Mutating a nanobody against a Bacteroidales response regulatory domain

The target is a response regulatory domain-containing protein from Bacteroidales.

Target sequence, possibly a single domain: MEAAPNWSGKIILVVEDDKFTSFIIQNFLQKTQATIYSASNGEQAVELALKHQPDVILMDIKMPGISGIEATQRIREYMPNTIIIAQTAFVSETDKANAINAGCNEFITKPLSSEKVLGTIARYL

Starting nanobody, numbered sequentially along the chain: EVQLQASGGGLVQAGGSLRLSCAASGRISSNQLFAWFRQAPGKEREFVTAIIWSGSKTSYTDSVKGRFTISRDNAKNTVYLEMNSLKPEDTAVYYCATLDLDNPTTYNPRDYFQYWGQGTQVTVSS

Every structure and outcome here is a computed prediction, and none rests on a binding measurement.

1. With the starting nanobody as the template, what does P104L in CDR3 do? Prediction: The modelled interface improves. Pro104 lies against target Ser113, whereas leucine reaches target Phe28. The gain may come from pairing a hydrophobic side chain with an aromatic ring, or from freeing the loop of proline's backbone constraint. This mutant becomes the template.

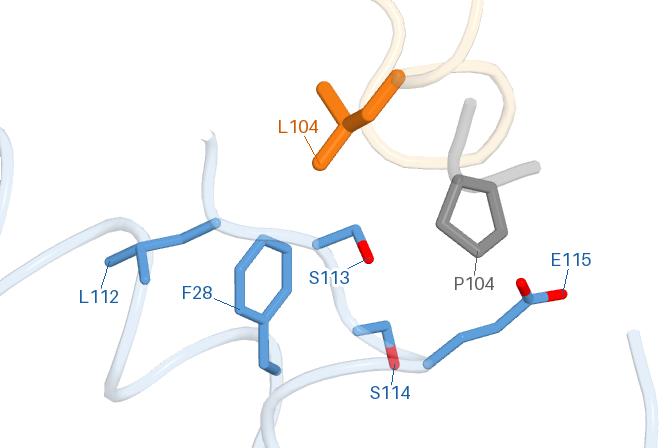
P104L, with the old side chain gray, the new one orange, and target residues including Phe28 and Ser113 blue. Dashes in these pictures mark polar contacts in a single prediction; some don't hold up in repeat predictions, and the text doesn't count them.

2. What follows from combining A35S in CDR1 with L104T in CDR3? Prediction: Predicted affinity is about the same. Serine, like alanine, only grazes target Phe20, while threonine gives up leucine's contact with target Phe28. Binder Asn108 gains packing against target Pro111, and binder Ala50 and Phe113 lose theirs against target Phe20. Unless these changes offset one another, removing proline at 104 may matter more than reaching target Phe28. The template keeps Ala35 and Leu104.

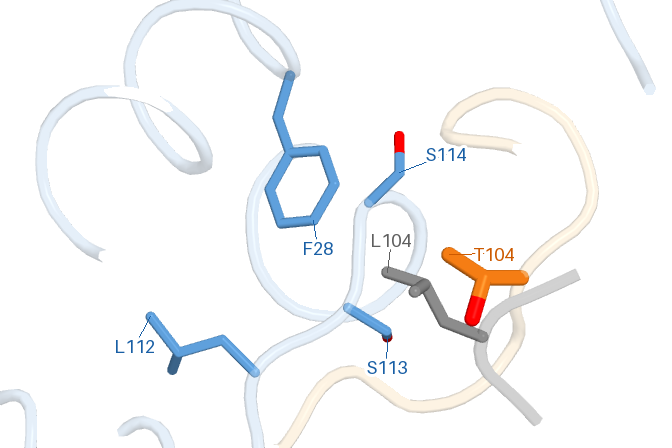
L104T beside target Phe28, Leu112, Ser113 and Ser114.

3. How does the binder respond to an aromatic ring in CDR3, introduced by L99F? Prediction: The modelled interface is about as good as before. Leu99 only brushes target Ile24, while phenylalanine packs against both Ile24 and Phe20 of the target. A salt bridge also forms between binder Asp102 and target Lys31. There seems to be room for the ring, but the added contacts bring no net benefit, and Leu99 stays.

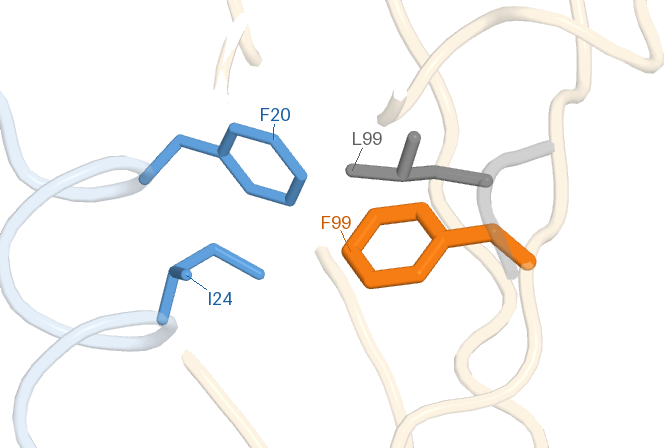
L99F with target Phe20 and Ile24.

4. What happens when T58L in CDR2 accompanies L101D in CDR3? Prediction: Predicted affinity is far lower. In the template, Thr58 hardly meets target Phe23, and Leu101 rests on target Asn27. The mutant cannot be placed reliably on the target, so its contacts are unknown. A carboxylate beside a largely hydrophobic helix face could be costly to desolvate, although T58L may share the blame. Neither mutation is kept.

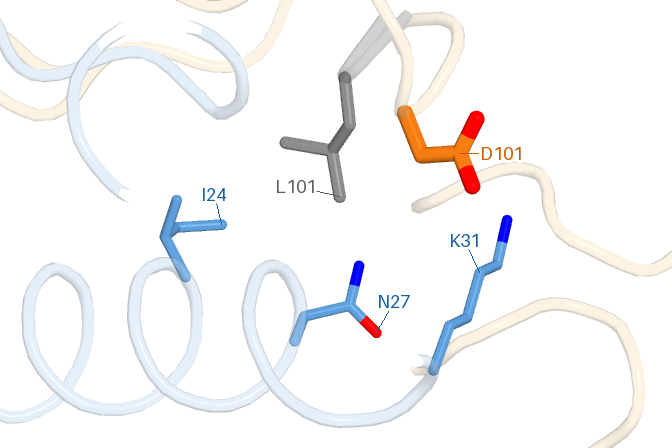
L101D with target Ile24, Asn27 and Lys31.

5. What is the effect of R110T, which removes a positive charge from CDR3? Prediction: Predicted affinity is higher. Neither arginine nor threonine holds a lasting contact with the target, so direct contacts do not explain the gain. Elsewhere, binder Ala35, Asn108 and Pro109 now meet target Phe20, Pro111 and Thr21, respectively, suggesting that the loop settles differently. R110T joins P104L in the template.

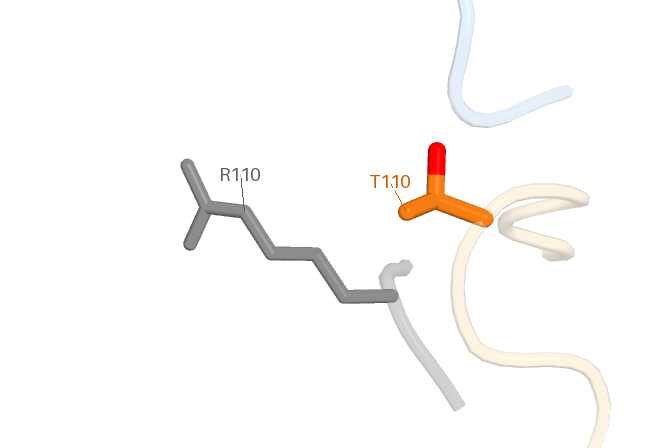
R110T, with the old binder laid onto the new pose and no target residue near enough to draw.

6. How does the CDR3 mutant L99V fare? Prediction: The modelled interface deteriorates sharply. Leu99 packs against target Phe20 in the current template, and with valine no dependable binding pose emerges. Valine is also hydrophobic, but it is shorter and branches next to the backbone. Since phenylalanine is tolerated here, the position probably needs at least leucine's reach or disfavors that branching. The template is unchanged.

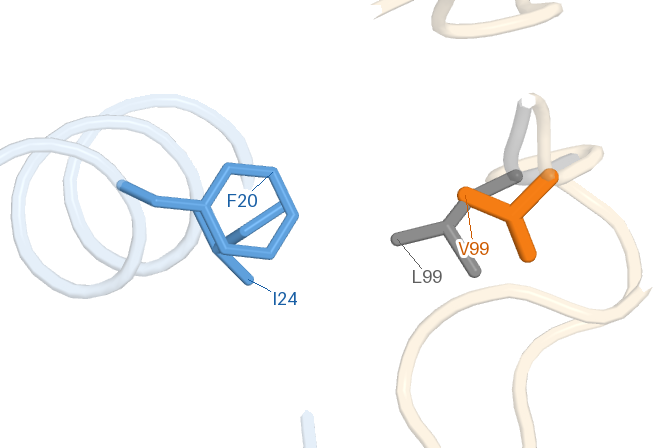
L99V with target Phe20 and Ile24.

7. What do S59N in CDR2 and F113W in CDR3 do together? Prediction: Predicted affinity is much lower. The template sets Ser59 against target Phe23 and Phe113 against target Phe20, while the mutant's placement is too uncertain to assign contacts. Both replacements are larger and may crowd these target rings, but their effects cannot be separated. Both are discarded.

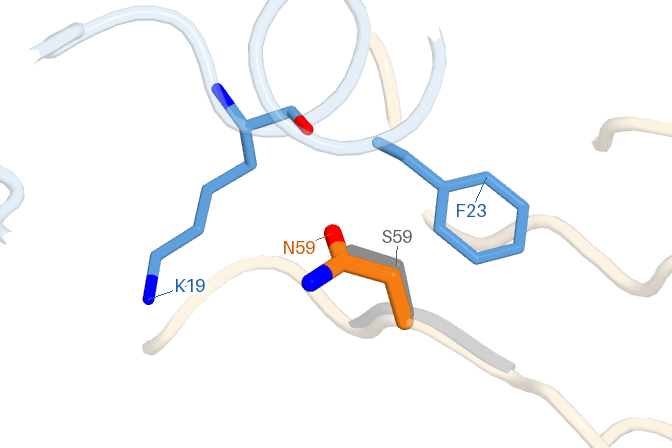
S59N, with the mutant laid onto the earlier pose beside target Lys19 and Phe23.

8. What comes of T106I, which makes a CDR3 side chain more hydrophobic? Prediction: The modelled interface deteriorates. Thr106 skims target Pro111, Leu112 and Ser113, and isoleucine makes firmer contact with that proline. However, binder Ala35 and Tyr107 lose their packing against target Phe20, as does binder Asn108 against target Pro111. The local gain appears to cost a better fit elsewhere, and the mutation is not adopted.

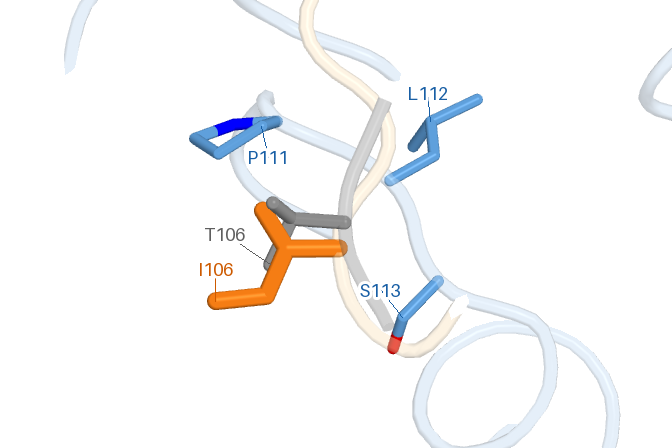
T106I beside target Pro111, Leu112 and Ser113.

9. How does the pair I52L in CDR2 and F113M in CDR3 compare with the template? Prediction: Its predicted affinity is lower. Ile52 sits against target Phe23, but leucine only brushes that ring and target Asn27 and Gln30. Methionine preserves the contact of position 113 with target Phe20. Binder Ala35 and Tyr107 nevertheless lose target Phe20, and binder Asn108 loses target Pro111. Both mutations retain hydrophobicity, so shape probably matters at one or both sites. The template stands.

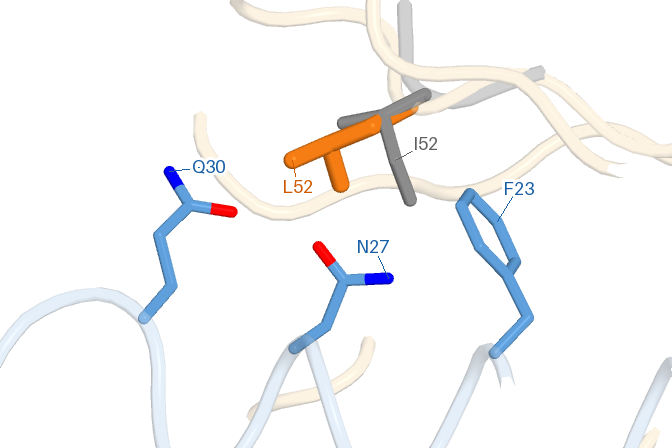
I52L with target Phe23, Asn27 and Gln30.

10. What results from making T106Y and N108G together in CDR3? Prediction: The modelled interface improves. Where threonine only skims the surface, Tyr106 packs against target Phe20, Thr21, Ile24 and Leu112. It hydrogen-bonds to target Thr21, and its backbone hydrogen-bonds to that of target Leu112. Gly108 gives up asparagine's packing against target Pro111 and lies lightly against target Thr21 and Lys110. Binder Leu101 and Leu104 gain target Ile24, and binder Thr105 gains target Pro111, while binder Tyr107 releases target Phe20 and Thr21. Tyr106 thus seems to take over its neighbor's site, where a ring bearing a hydroxyl suits the mixed nonpolar and polar surface. Glycine may help the loop adjust, but neither mutation is tested alone. Both enter the template.

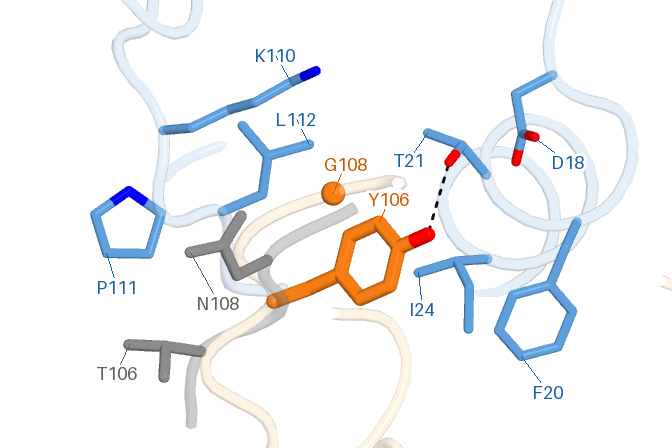
T106Y and N108G with target residues including Phe20, Thr21, Ile24, Pro111 and Leu112.

11. What is the outcome of L101P with F113L, both in CDR3? Prediction: Predicted affinity is far lower. Leu101 contacts target Ile24 and Asn27, whereas proline contacts target Asn27 and Phe28. Leucine at 113 fails to maintain phenylalanine's contact with target Phe20. Binder Tyr112 also loses its hydrogen bond to target Asp18 and its packing against target Asp18 and Phe20. A constrained backbone, a missing ring or both could unsettle the loop. Neither mutation is carried forward.

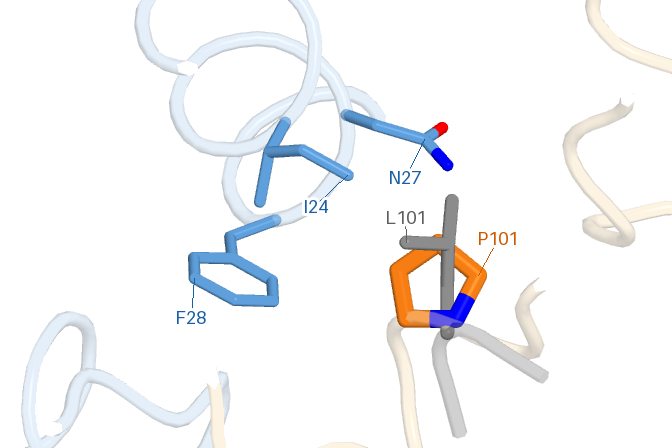
L101P with target Ile24, Asn27 and Phe28.

12. What happens if the reversion Y106T is paired with P109A in CDR3? Prediction: The modelled interface deteriorates greatly. Threonine retains none of Tyr106's packing or hydrogen bonds, and position 109 trades target Asp18 for target Pro111. Binder Ala35 and Ala50 come away from target Phe20, and binder Leu101 from target Ile24. Losing the tyrosine is a plausible cause, though P109A may contribute. The template keeps Tyr106 and Pro109.

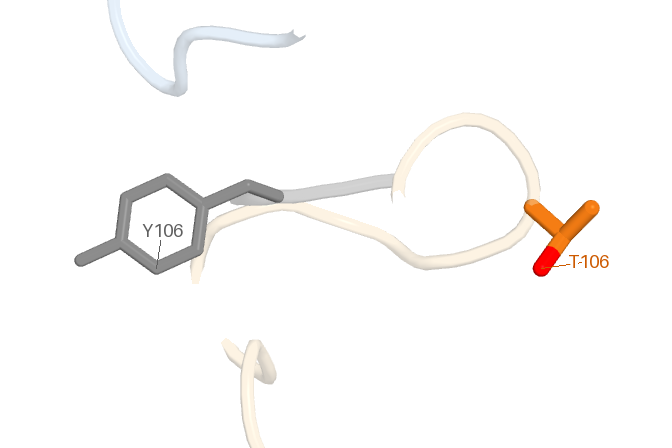
Y106T, with the old binder laid onto the new pose and no target residue within drawing range.

13. What does shortening a CDR1 side chain through L33V do? Prediction: It leaves predicted affinity much lower. Valine touches target Phe20 and Phe23 just as leucine does, so the local contacts do not account for the drop. Farther away, binder Leu104 loses target Ile24, and binder Tyr112 loses its packing and hydrogen bond with target Asp18. The shorter side chain may change how the whole nanobody sits. Leu33 is retained.

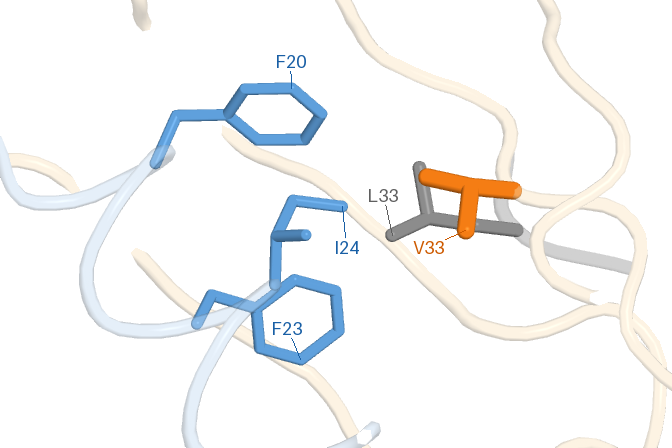
L33V with target Phe20, Phe23 and Ile24.

14. How does a mutant carrying P109A and Y112R in CDR3 fare? Prediction: The modelled interface deteriorates. In the template, Pro109 and Tyr112 both lie against target Asp18, with the tyrosine also hydrogen-bonding to it and touching target Phe20. Neither replacement keeps a consistent target contact, and binder Leu101 loses target Ile24. Arginine could in principle pair with the aspartate, but no salt bridge appears, suggesting that opposite charge alone is insufficient here. Both mutations are dropped.

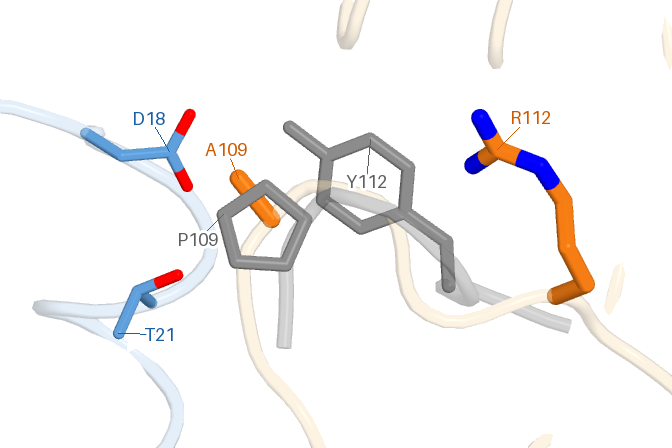
Y112R and P109A, with the old binder laid onto the new pose beside target Asp18 and Thr21.

15. What follows from K57S in CDR2 together with the reversion T110R in CDR3? Prediction: Predicted affinity is higher. Serine keeps lysine's packing against target Phe23 but lacks its hydrogen bond to target Gln30. Position 110 has no persistent target contact with either residue, and binder Leu101 loses target Asn27. These contacts do not explain the gain. Since R110T helps in an earlier template, either K57S outweighs a cost of reverting it or the preference at 110 has changed with the loop. Both mutations pass into the template.

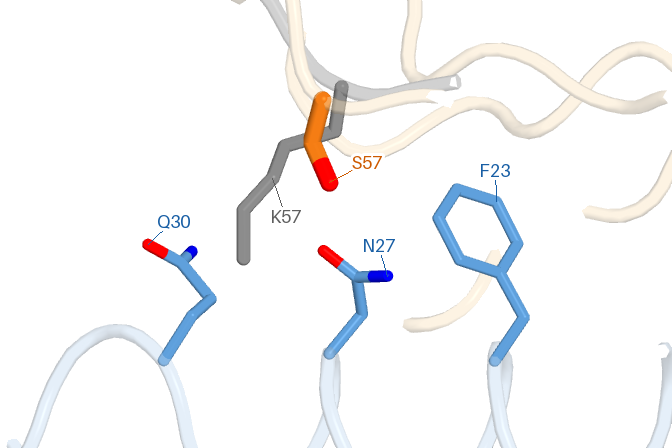
K57S with target Phe23, Asn27 and Gln30.

16. What is the effect of Y107M in CDR3? Prediction: The modelled interface deteriorates. Tyr107 rests on target Pro111, which methionine only grazes, and binder Leu99 loses its packing against target Phe20. Aromatic rings often stack well on proline, and a flexible chain may be a poor substitute for that flat surface. Tyr107 stays.

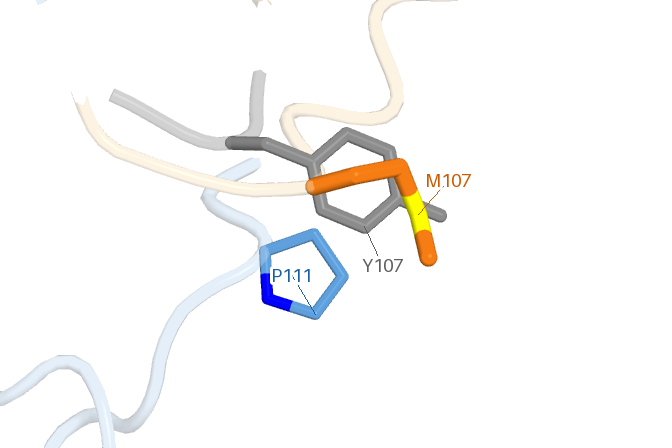
Y107M beside target Pro111.

17. How does the binder respond to Y106S in CDR3? Prediction: Predicted affinity is far lower. Serine makes only glancing contact with target Pro111, forfeiting tyrosine's packing and its hydrogen bonds to target Thr21 and Leu112. Binder Pro109 gains target Thr21, but binder Ala35, Leu104 and Thr105 lose target Phe20, Ile24 and Pro111, respectively. This single mutation isolates the importance of Tyr106 in this template and suggests that a hydroxyl is of little use without the ring's bulk and reach. The template is unchanged.

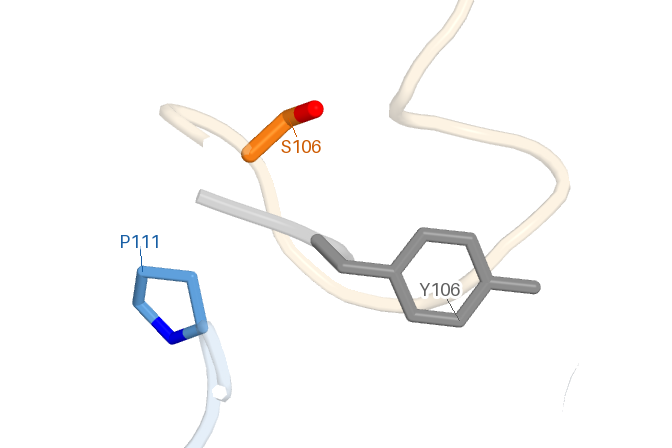
Y106S, with the old binder laid onto the new pose beside target Pro111.

The best design overall is mutant 15, which differs from the start by K57S, P104L, T106Y and N108G, with position 110 back to arginine. Its interface is modelled with confidence, and its predicted affinity is far higher than that of the starting nanobody.

Final sequence: EVQLQASGGGLVQAGGSLRLSCAASGRISSNQLFAWFRQAPGKEREFVTAIIWSGSSTSYTDSVKGRFTISRDNAKNTVYLEMNSLKPEDTAVYYCATLDLDNLTYYGPRDYFQYWGQGTQVTVSS

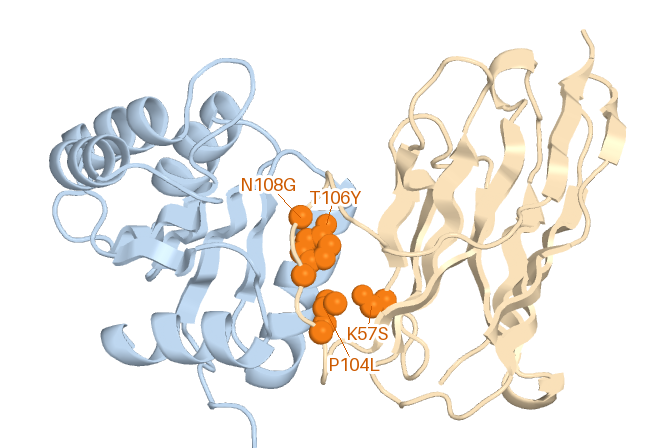
The final complex, with the target pale blue, the binder pale orange and the side chains that differ from the start shown as orange spheres.

The predictions favor a close hydrophobic fit around target Phe20, Phe23, Ile24 and Phe28. Binder Leu33, Ala35, Phe37, Phe47, Ala50, Leu99 and Phe113 surround target Phe20, while binder Leu33, Ile52, Ser57 and Ser59 help cover target Phe23. Leucine is preferred to valine at binder position 33, and position 99 accepts leucine or phenylalanine. Binder Leu101 and Leu104 cover target Ile24 and Phe28, although threonine at 104 is tolerated alongside A35S in an early template.

Next to this patch, the predictions favor tyrosine at binder position 106, accompanied by Gly108, to span the target helix and the loop containing Leu112, and tyrosine at 107 to meet target Pro111. At the polar edge, the best design keeps binder Tyr112 hydrogen-bonded to target Asp18, with binder Pro109 alongside. Binder Asp62, never mutated here, forms a salt bridge with target Lys19.

The clearest things to avoid in the binder, according to the predictions, are valine at 33 or 99, proline at 104, serine or isoleucine at 106, and methionine at 107. Aspartate or proline at 101 and the replacements tried at 52, 58, 59, 109, 112 and 113 also look unfavorable, though that evidence comes only from paired mutations.